User: The target is a BrnT family toxin from Treponema.

Target sequence: MGKTVIHGNFEWDSDKAETNKKKHGIAFEEILPMFYSPLFWEQLDTAHSTAEETRYWGIARINGFVVVVCNYMEKKRIRIISARISTKEEERRYEEWCKQFYR

Starting nanobody, numbered sequentially along the chain: QVQLQESGGGLVQPGGSLRLSCTASESLYNIKFIGWYRQISGKERELVARIFIRLGLEDYSDSVKGRFTITRDNTKNTVYLQMNSLKRGDTAVYYCNALIRTPSYPREIWGQGTQVTVSS

Structure prediction before any mutation:
């Protein structure tokens, strides 16, 4: 079990961050700007939420990729659980959603 | 229909302070982000500051960091922009801007703008 890494308004487990980079090629430090995008969309993760922990899937384009990030609010910080590159289907749905934002 | 009502603009001397207010016609909990853009005469609108309501994140343009602070009062559905150490280059029309979360799709809305003039 790793330790909690604090990075500004964000936090994560160090072992999870290492595993995520190995598995998905994404360092959590590199995707934090996606949370500041006006086109960062999020949706309740009903499959993985509990009474104590309301999880969200967030999605945005960053560094040329559409990235999906699982997160929740740990007190006043955003805790990142995982991040991966979207599937083709997720990217298509994300782009459709962005078209609705433009009209 | 959600509306944004701005106030607090005016004339101020360089080095002075102003506080802008933006009140939403419904709960801030229905808003993804809210904040301000400004339009300096002859330029395009640019971000000044915004706050992401669920996430608590604050985003500032480099030109105002350290001088401007965005805060919120959820009980009044209002956000404030505290503008300190104002410079003549801050003269602009300031627009409140919000992204509304709806069940069907997000909607971006704009206030009517308020003039801030920094002049001696």
């Amino acid at each position: 079990m790793g330790k909690t890494v604090i990075h500004g308004n964000f936090e994560w487990d160090s072992d999870k961050a290492e595993t995520n980079k190995k598995k998905h090629g994404i360092a959590f430090e590199e995707i934090l700007p996606m949370f500041y995008s006006p086109l960062f969309w999020e949706q309740l993760d009903t499959a993985h939420s509990t009474a104590e922990e309301t999880r969200y899937w967030g999605i945005a384009r960053i560094n040329g990729f559409v990235v999906v990030v699982c997160n929740y609010m740990e007190k006043k910080r955003i805790r990142i659980i995982s991040a991966r590159i979207s599937t083709k289907e997720e990217e298509r749905r994300y782009e459709e959603w962005c078209k609705q934002f433009y009209r | 229909q959600v509306q944004l009502q701005e106030s607090g603009g005016g004339l101020v001397q360089p080095g002075g302070s102003l506080r802008l207010s933006c009140t939403a016609s419904e709960s801030l909990y229905n808003i993804k982000f809210i904040g301000w853009y400004r339009q300096i005469s002859g330029k395009e609108r640019e971000l000044v500051a915004r706050i992401f309501i669920r996430l608590g994140l604050e985003d500032y343009s480099d030109s105002v960091k350290g001088r401007f602070t965005i805060t919120r009062d959820n009980t009044k559905n209002t956000v404030y922009l505290q503008m300190n150490s104002l410079k003549r280059g801050d003269t602009a029309v300031y627009y409140c801007n919000a992204l509304i979360r709806t069940p069907s799709y997000p909607r971006e809305i704009w206030g009517q703008g308020t003039q801030v003039t920094v002049s001696s």

Reply: All structures and changes in binding discussed here are computed, and none is confirmed by measurement.

User: The first candidate combines R54P and P106T. In the binder's CDR2, R54 forms a salt bridge with target E42, lies against Y56 and hydrogen-bonds to N71. In CDR3, P106 rests on target W97 and F101. Would this bind better or worse than the starting design, our reference?

Reply: Worse than the reference, by prediction, and the candidate cannot be placed reliably on the target. Proline has neither arginine's charge nor its hydrogen-bond donors, while threonine frees the CDR3 backbone. Either swap could be responsible.

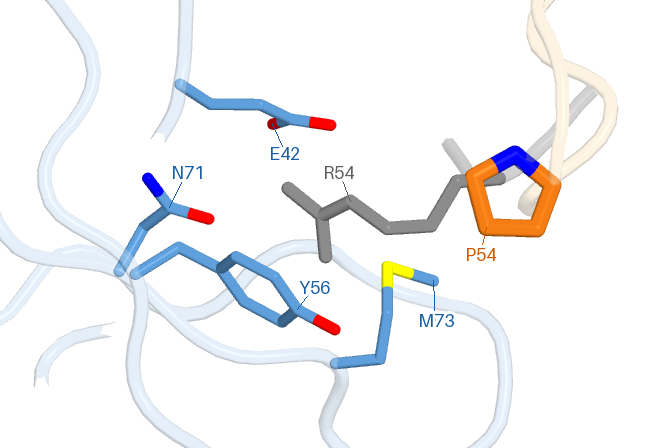
R54P laid onto the earlier pose near target E42, Y56 and N71, with the old side chain gray, the new one orange and target residues blue. Here and below, any dashes link polar atoms that lie close in one sampled model; the description keeps to bonds found in a majority of the models.

User: Briefly: Y105H with E108T, and binding? Both are in CDR3, where Y105 leans on target Q100 and E108 only grazes target F101.

Reply: No real effect is predicted, so the reference stands. H105 makes only faint contact with Q100, and T108 stays at the fringe of F101. These edge contacts seem to contribute little.

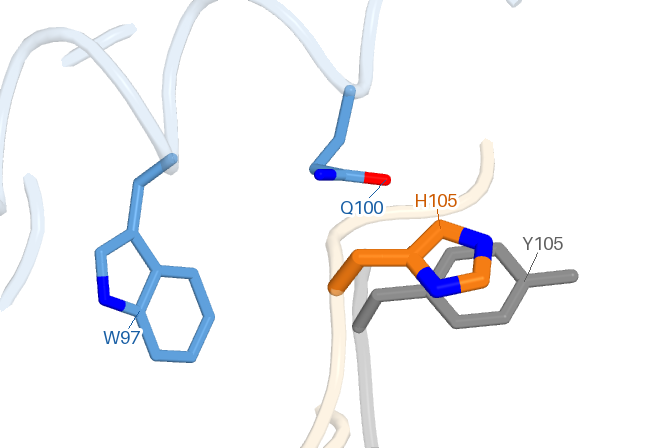
Y105H beside target W97 and Q100.

User: Binder L99, in CDR3, sits against F101 in the target's last helix. Should I prioritize L99M when choosing which binders to make?

Reply: Yes, prioritize it; predicted binding rises, and this becomes the reference. M99 meets the same phenylalanine, so no new partner explains the gain. Methionine is longer, unbranched and more flexible, which may let it settle better against the ring.

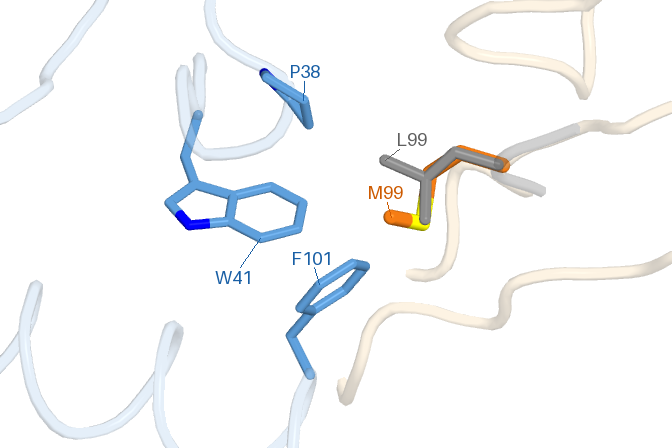
L99M with target P38, W41 and F101.

User: Next come R101Q and P106L, both in CDR3. In the current reference, binder R101 just brushes target Y56, and P106 contacts target W41, Q100 and F101. Would the pair bind better or worse?

Reply: Far better, as modelled, and both swaps are carried forward. Binder Q101 lies against target W41 and hydrogen-bonds to the backbone of E42, while L106 nestles against target L39, W41 and F101. In CDR1, binder K32 gains a salt bridge with E42 and gives up a hydrogen bond to the backbone of target P38.

Leucine plausibly fills this hydrophobic patch better, and removing the arginine may leave E42 freer to pair with K32. Neither swap can be credited alone.

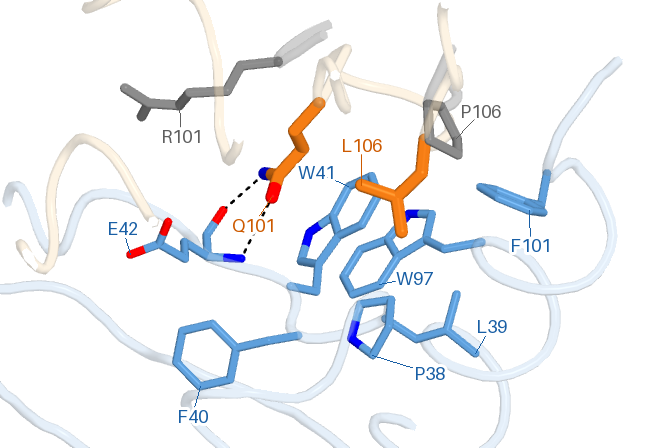
R101Q and P106L among target L39, W41, E42 and F101.

User: What do R50T and R54I together do to binding? Binder R50 skims target Y36 and P38, and R54 still engages E42, Y56 and N71.

Reply: They impair it severely in the prediction, leaving no trustworthy pose, and neither is kept. Isoleucine cannot make a salt bridge or a side-chain hydrogen bond, so I suspect position 54, though R50T may contribute.

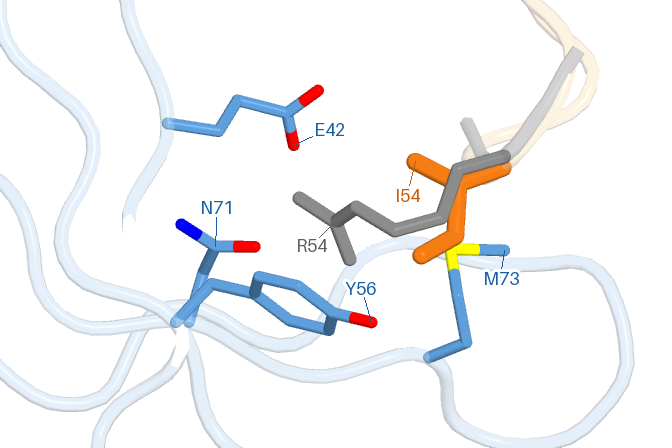
R54I laid onto the earlier pose near target E42, Y56 and N71.

User: Should I prioritize R54Y alone? It replaces the arginine that reaches E42, Y56 and N71 on the target's strands.

Reply: No, deprioritize it; predicted binding falls sharply, with no dependable placement on the target. This time position 54 is isolated. Tyrosine can stack and donate a hydrogen bond, but it is neutral and rigid, and this site probably needs a positive charge that can reach E42.

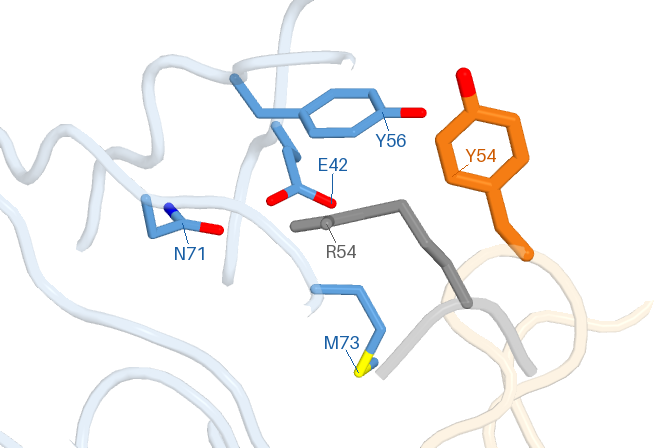
R54Y with target E42, Y56, N71 and M73.

User: Binder F52, in CDR2, rests against Y36 in a target helix. How would F52V compare with the reference?

Reply: It is expected to bind far worse, so F52 stays. Valine still reaches Y36, but the pose shifts. Binder K32 moves against target P38, and binder F33 against Y36 and S37. The K32 salt bridge to E42, the R54 hydrogen bond to N71 and the M99 contact with target F101 all disappear. The large ring likely holds the binder in the orientation those contacts need.

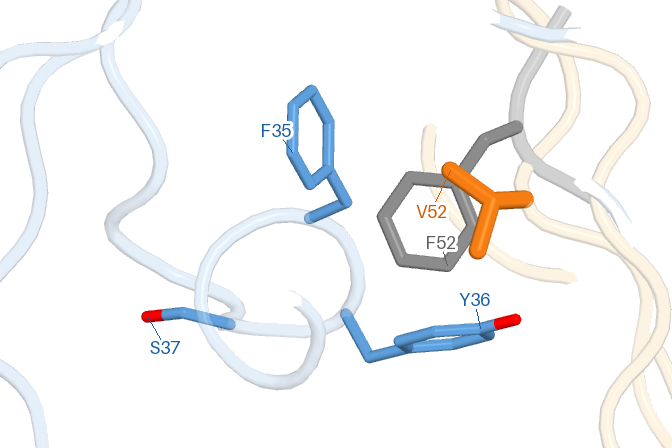
F52V next to target F35, Y36 and S37.

User: Briefly: S104T and binding? This CDR3 serine makes only glancing contact with target W41, W97 and Q100.

Reply: No effect to speak of in the prediction, and the reference is unchanged. Threonine remains on the outskirts of W41 and W97, where its extra methyl group apparently has little to fill or disturb.

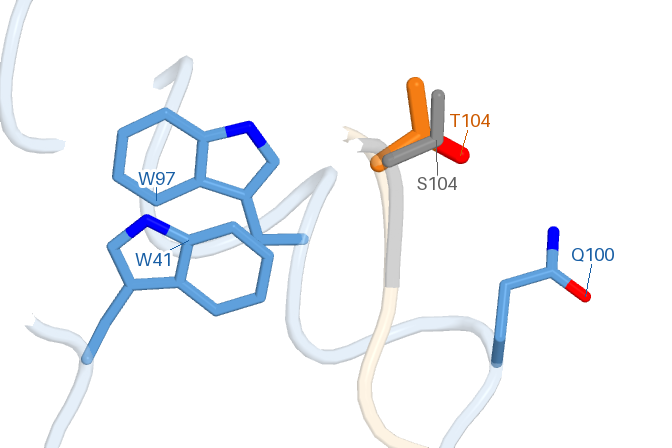
S104T near target W41, W97 and Q100.

User: Binder M99 lies against target F101. Is M99L, which restores the original leucine, worth prioritizing?

Reply: No; computed binding drops steeply, and methionine stays. Leucine touches both P38 and F101 of the target, yet the binder loses K32's salt bridge with E42, Q101's contact with W41 and Y105's with Q100. The branched side chain may seat CDR3 differently, gaining a local contact at its neighbors' expense.

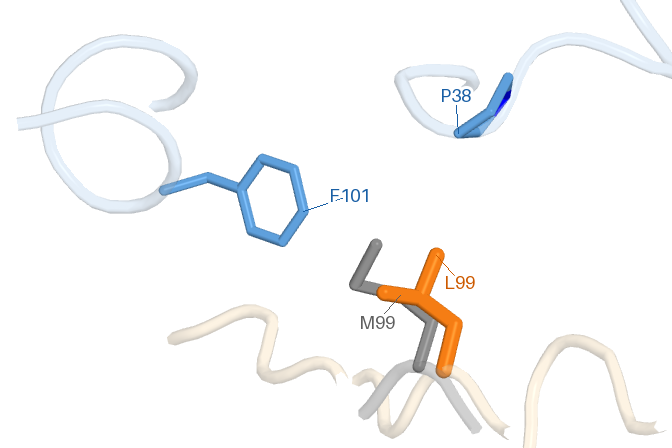
M99L between target P38 and F101.

User: Binder P103, in CDR3, is barely within reach of target W41 and W97. Would P103D bind better or worse than the reference?

Reply: Better, according to the prediction, and it becomes the new reference. The aspartate is just as peripheral, but binder L106 gains a backbone-to-backbone hydrogen bond with target W97. The benefit therefore looks indirect: replacing the rigid proline may let the loop adopt a shape that allows this bond.

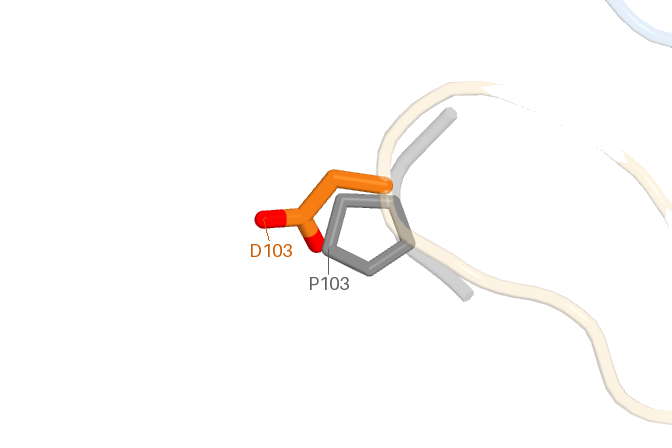
P103D, with no target residue close enough to be drawn.

User: With D103 in place, M99 still contacts target F101. What does M99L do to binding now?

Reply: It greatly impairs predicted binding and is not adopted. Leucine keeps the F101 contact, and binder K32 and L106 pick up contacts with target F40 and W97, respectively. However, L106 leaves target L39 and W41 and loses its backbone bond to W97. Position 99 seems to influence how the rest of the loop sits.

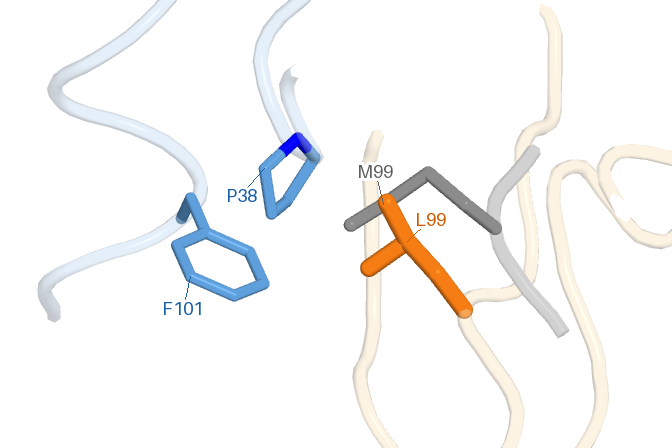
M99L alongside target P38 and F101.

User: Should I prioritize R54M? The binder's arginine currently pairs with target E42, lies along Y56 and hydrogen-bonds to N71.

Reply: No, deprioritize it; modelled binding falls a long way, and no convincing pose emerges. Methionine mimics arginine's long, flexible stem but lacks its charged, hydrogen-bonding tip, which suggests that length and hydrophobic contact are not enough here.

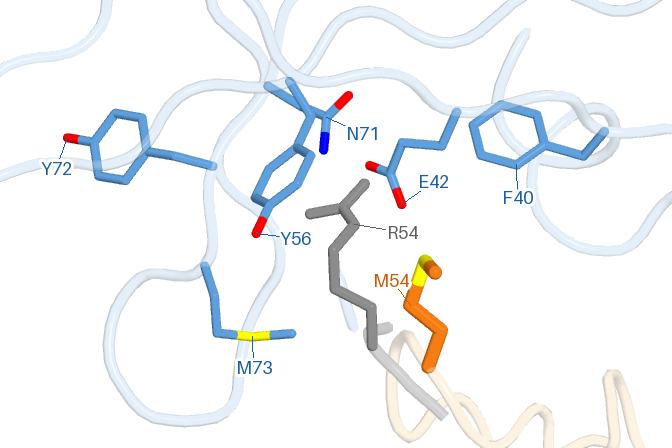
R54M with target E42, Y56, N71 and neighboring residues.

User: Would M99L combined with S104T bind better or worse? Binder M99 rests on target F101, and S104 grazes target W41, E96 and W97.

Reply: Worse, by prediction, so the reference holds. L99 contacts target P38 and F101, while T104 only brushes W97 and Q100. Binder K32 adds contacts with target P38 and F40, and binder Q101 with W97, but L106 again loses L39, W41 and its backbone bond to W97. The same losses occur with M99L alone, making leucine the likely cause.

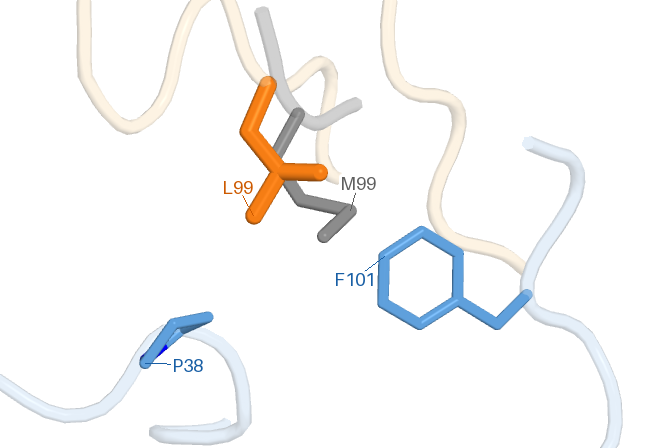
M99L, from the paired swap, near target P38 and F101.

User: Briefly: Q101W and binding? Binder Q101 sits against target W41 and hydrogen-bonds to the backbone of E42.

Reply: It is predicted to impair binding badly, with no credible pose, so glutamine stays. An aromatic partner for W41 might seem attractive, but tryptophan is probably too bulky here and poorly shaped to reproduce the amide's hydrogen bond.

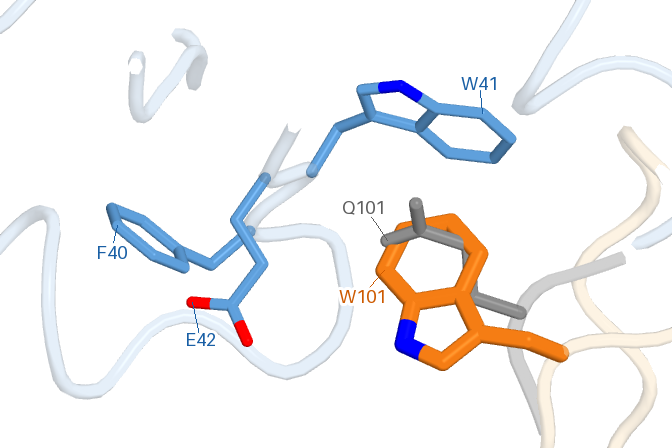
Q101W laid onto the earlier pose beside target F40, W41 and E42.

User: Should I prioritize S104T alone, now that D103 is next door? The serine lightly touches target W41, E96 and W97.

Reply: No particular reason; predicted binding is about the same, and the reference keeps serine. Threonine makes the same faint contacts. Binder Y105 loses its contact with target Q100 at no evident cost, again suggesting that this contact is minor.

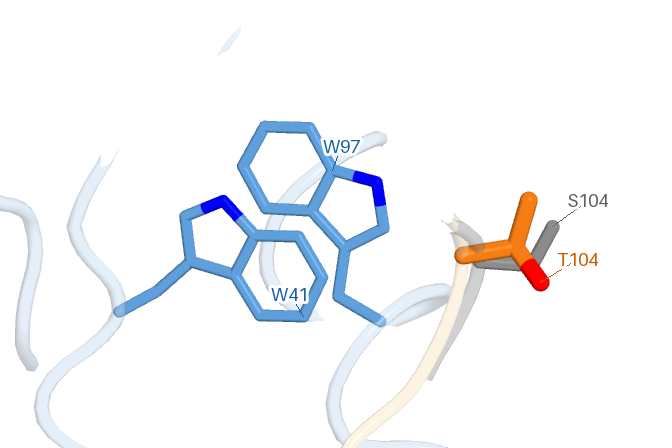
S104T close to target W41 and W97.

User: In this reference, binder R54 retains its salt bridge to E42, its contact with Y56 and its hydrogen bond to N71. Would R54Y bind better or worse here?

Reply: Far worse, as computed, and again without a reliable pose, so arginine stays. The changes in CDR3 apparently cannot make up for losing the charged group that faces target E42.

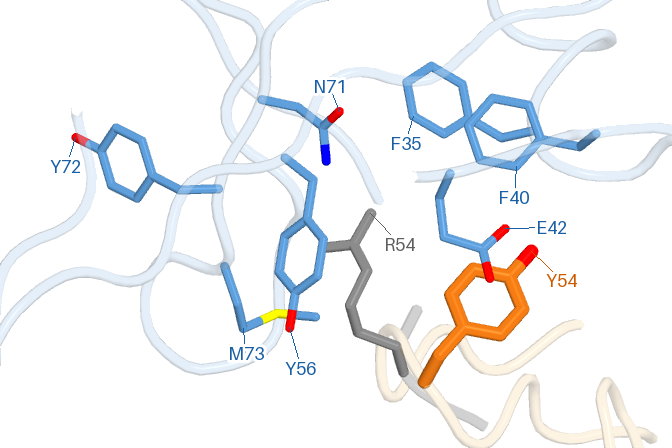
R54Y among target residues including E42, Y56 and N71.

User: Which design comes out best overall?

Reply: The one carrying L99M, R101Q, P103D and P106L, all in CDR3. It is predicted to bind far better than the start, with a confidently modelled interface.

Final sequence: QVQLQESGGGLVQPGGSLRLSCTASESLYNIKFIGWYRQISGKERELVARIFIRLGLEDYSDSVKGRFTITRDNTKNTVYLQMNSLKRGDTAVYYCNAMIQTDSYLREIWGQGTQVTVSS

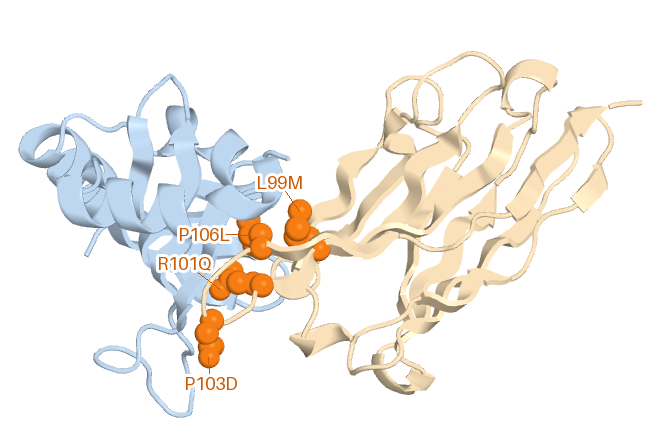
The whole final complex, with the target pale blue, the binder pale orange and side chains that differ from the start as orange spheres.

User: What does this target want from a binder?

Reply: The predictions favor positive charge facing target E42, supplied by binder R54 and K32. R54 also reaches Y56 and N71, and every candidate replacing it loses a reliable pose. They also favor a large ring at binder position 52 against target Y36. Nearby, binder F33, L55 and L57 cover a largely hydrophobic surface including target F35, P38 and I78, though no swap tests them.

In CDR3, they favor flexible methionine at 99 against target F101, and glutamine at 101 together with leucine at 106 around target W41. Aspartate is preferred to proline at 103, possibly because it lets L106 bond to the backbone of target W97. Binder positions 104, 105 and 108 tolerate the swaps tried.

The changes to avoid, on these predictions, are a neutral residue at binder position 54, shrinking 52 to valine, returning 99 to leucine and enlarging 101 to tryptophan.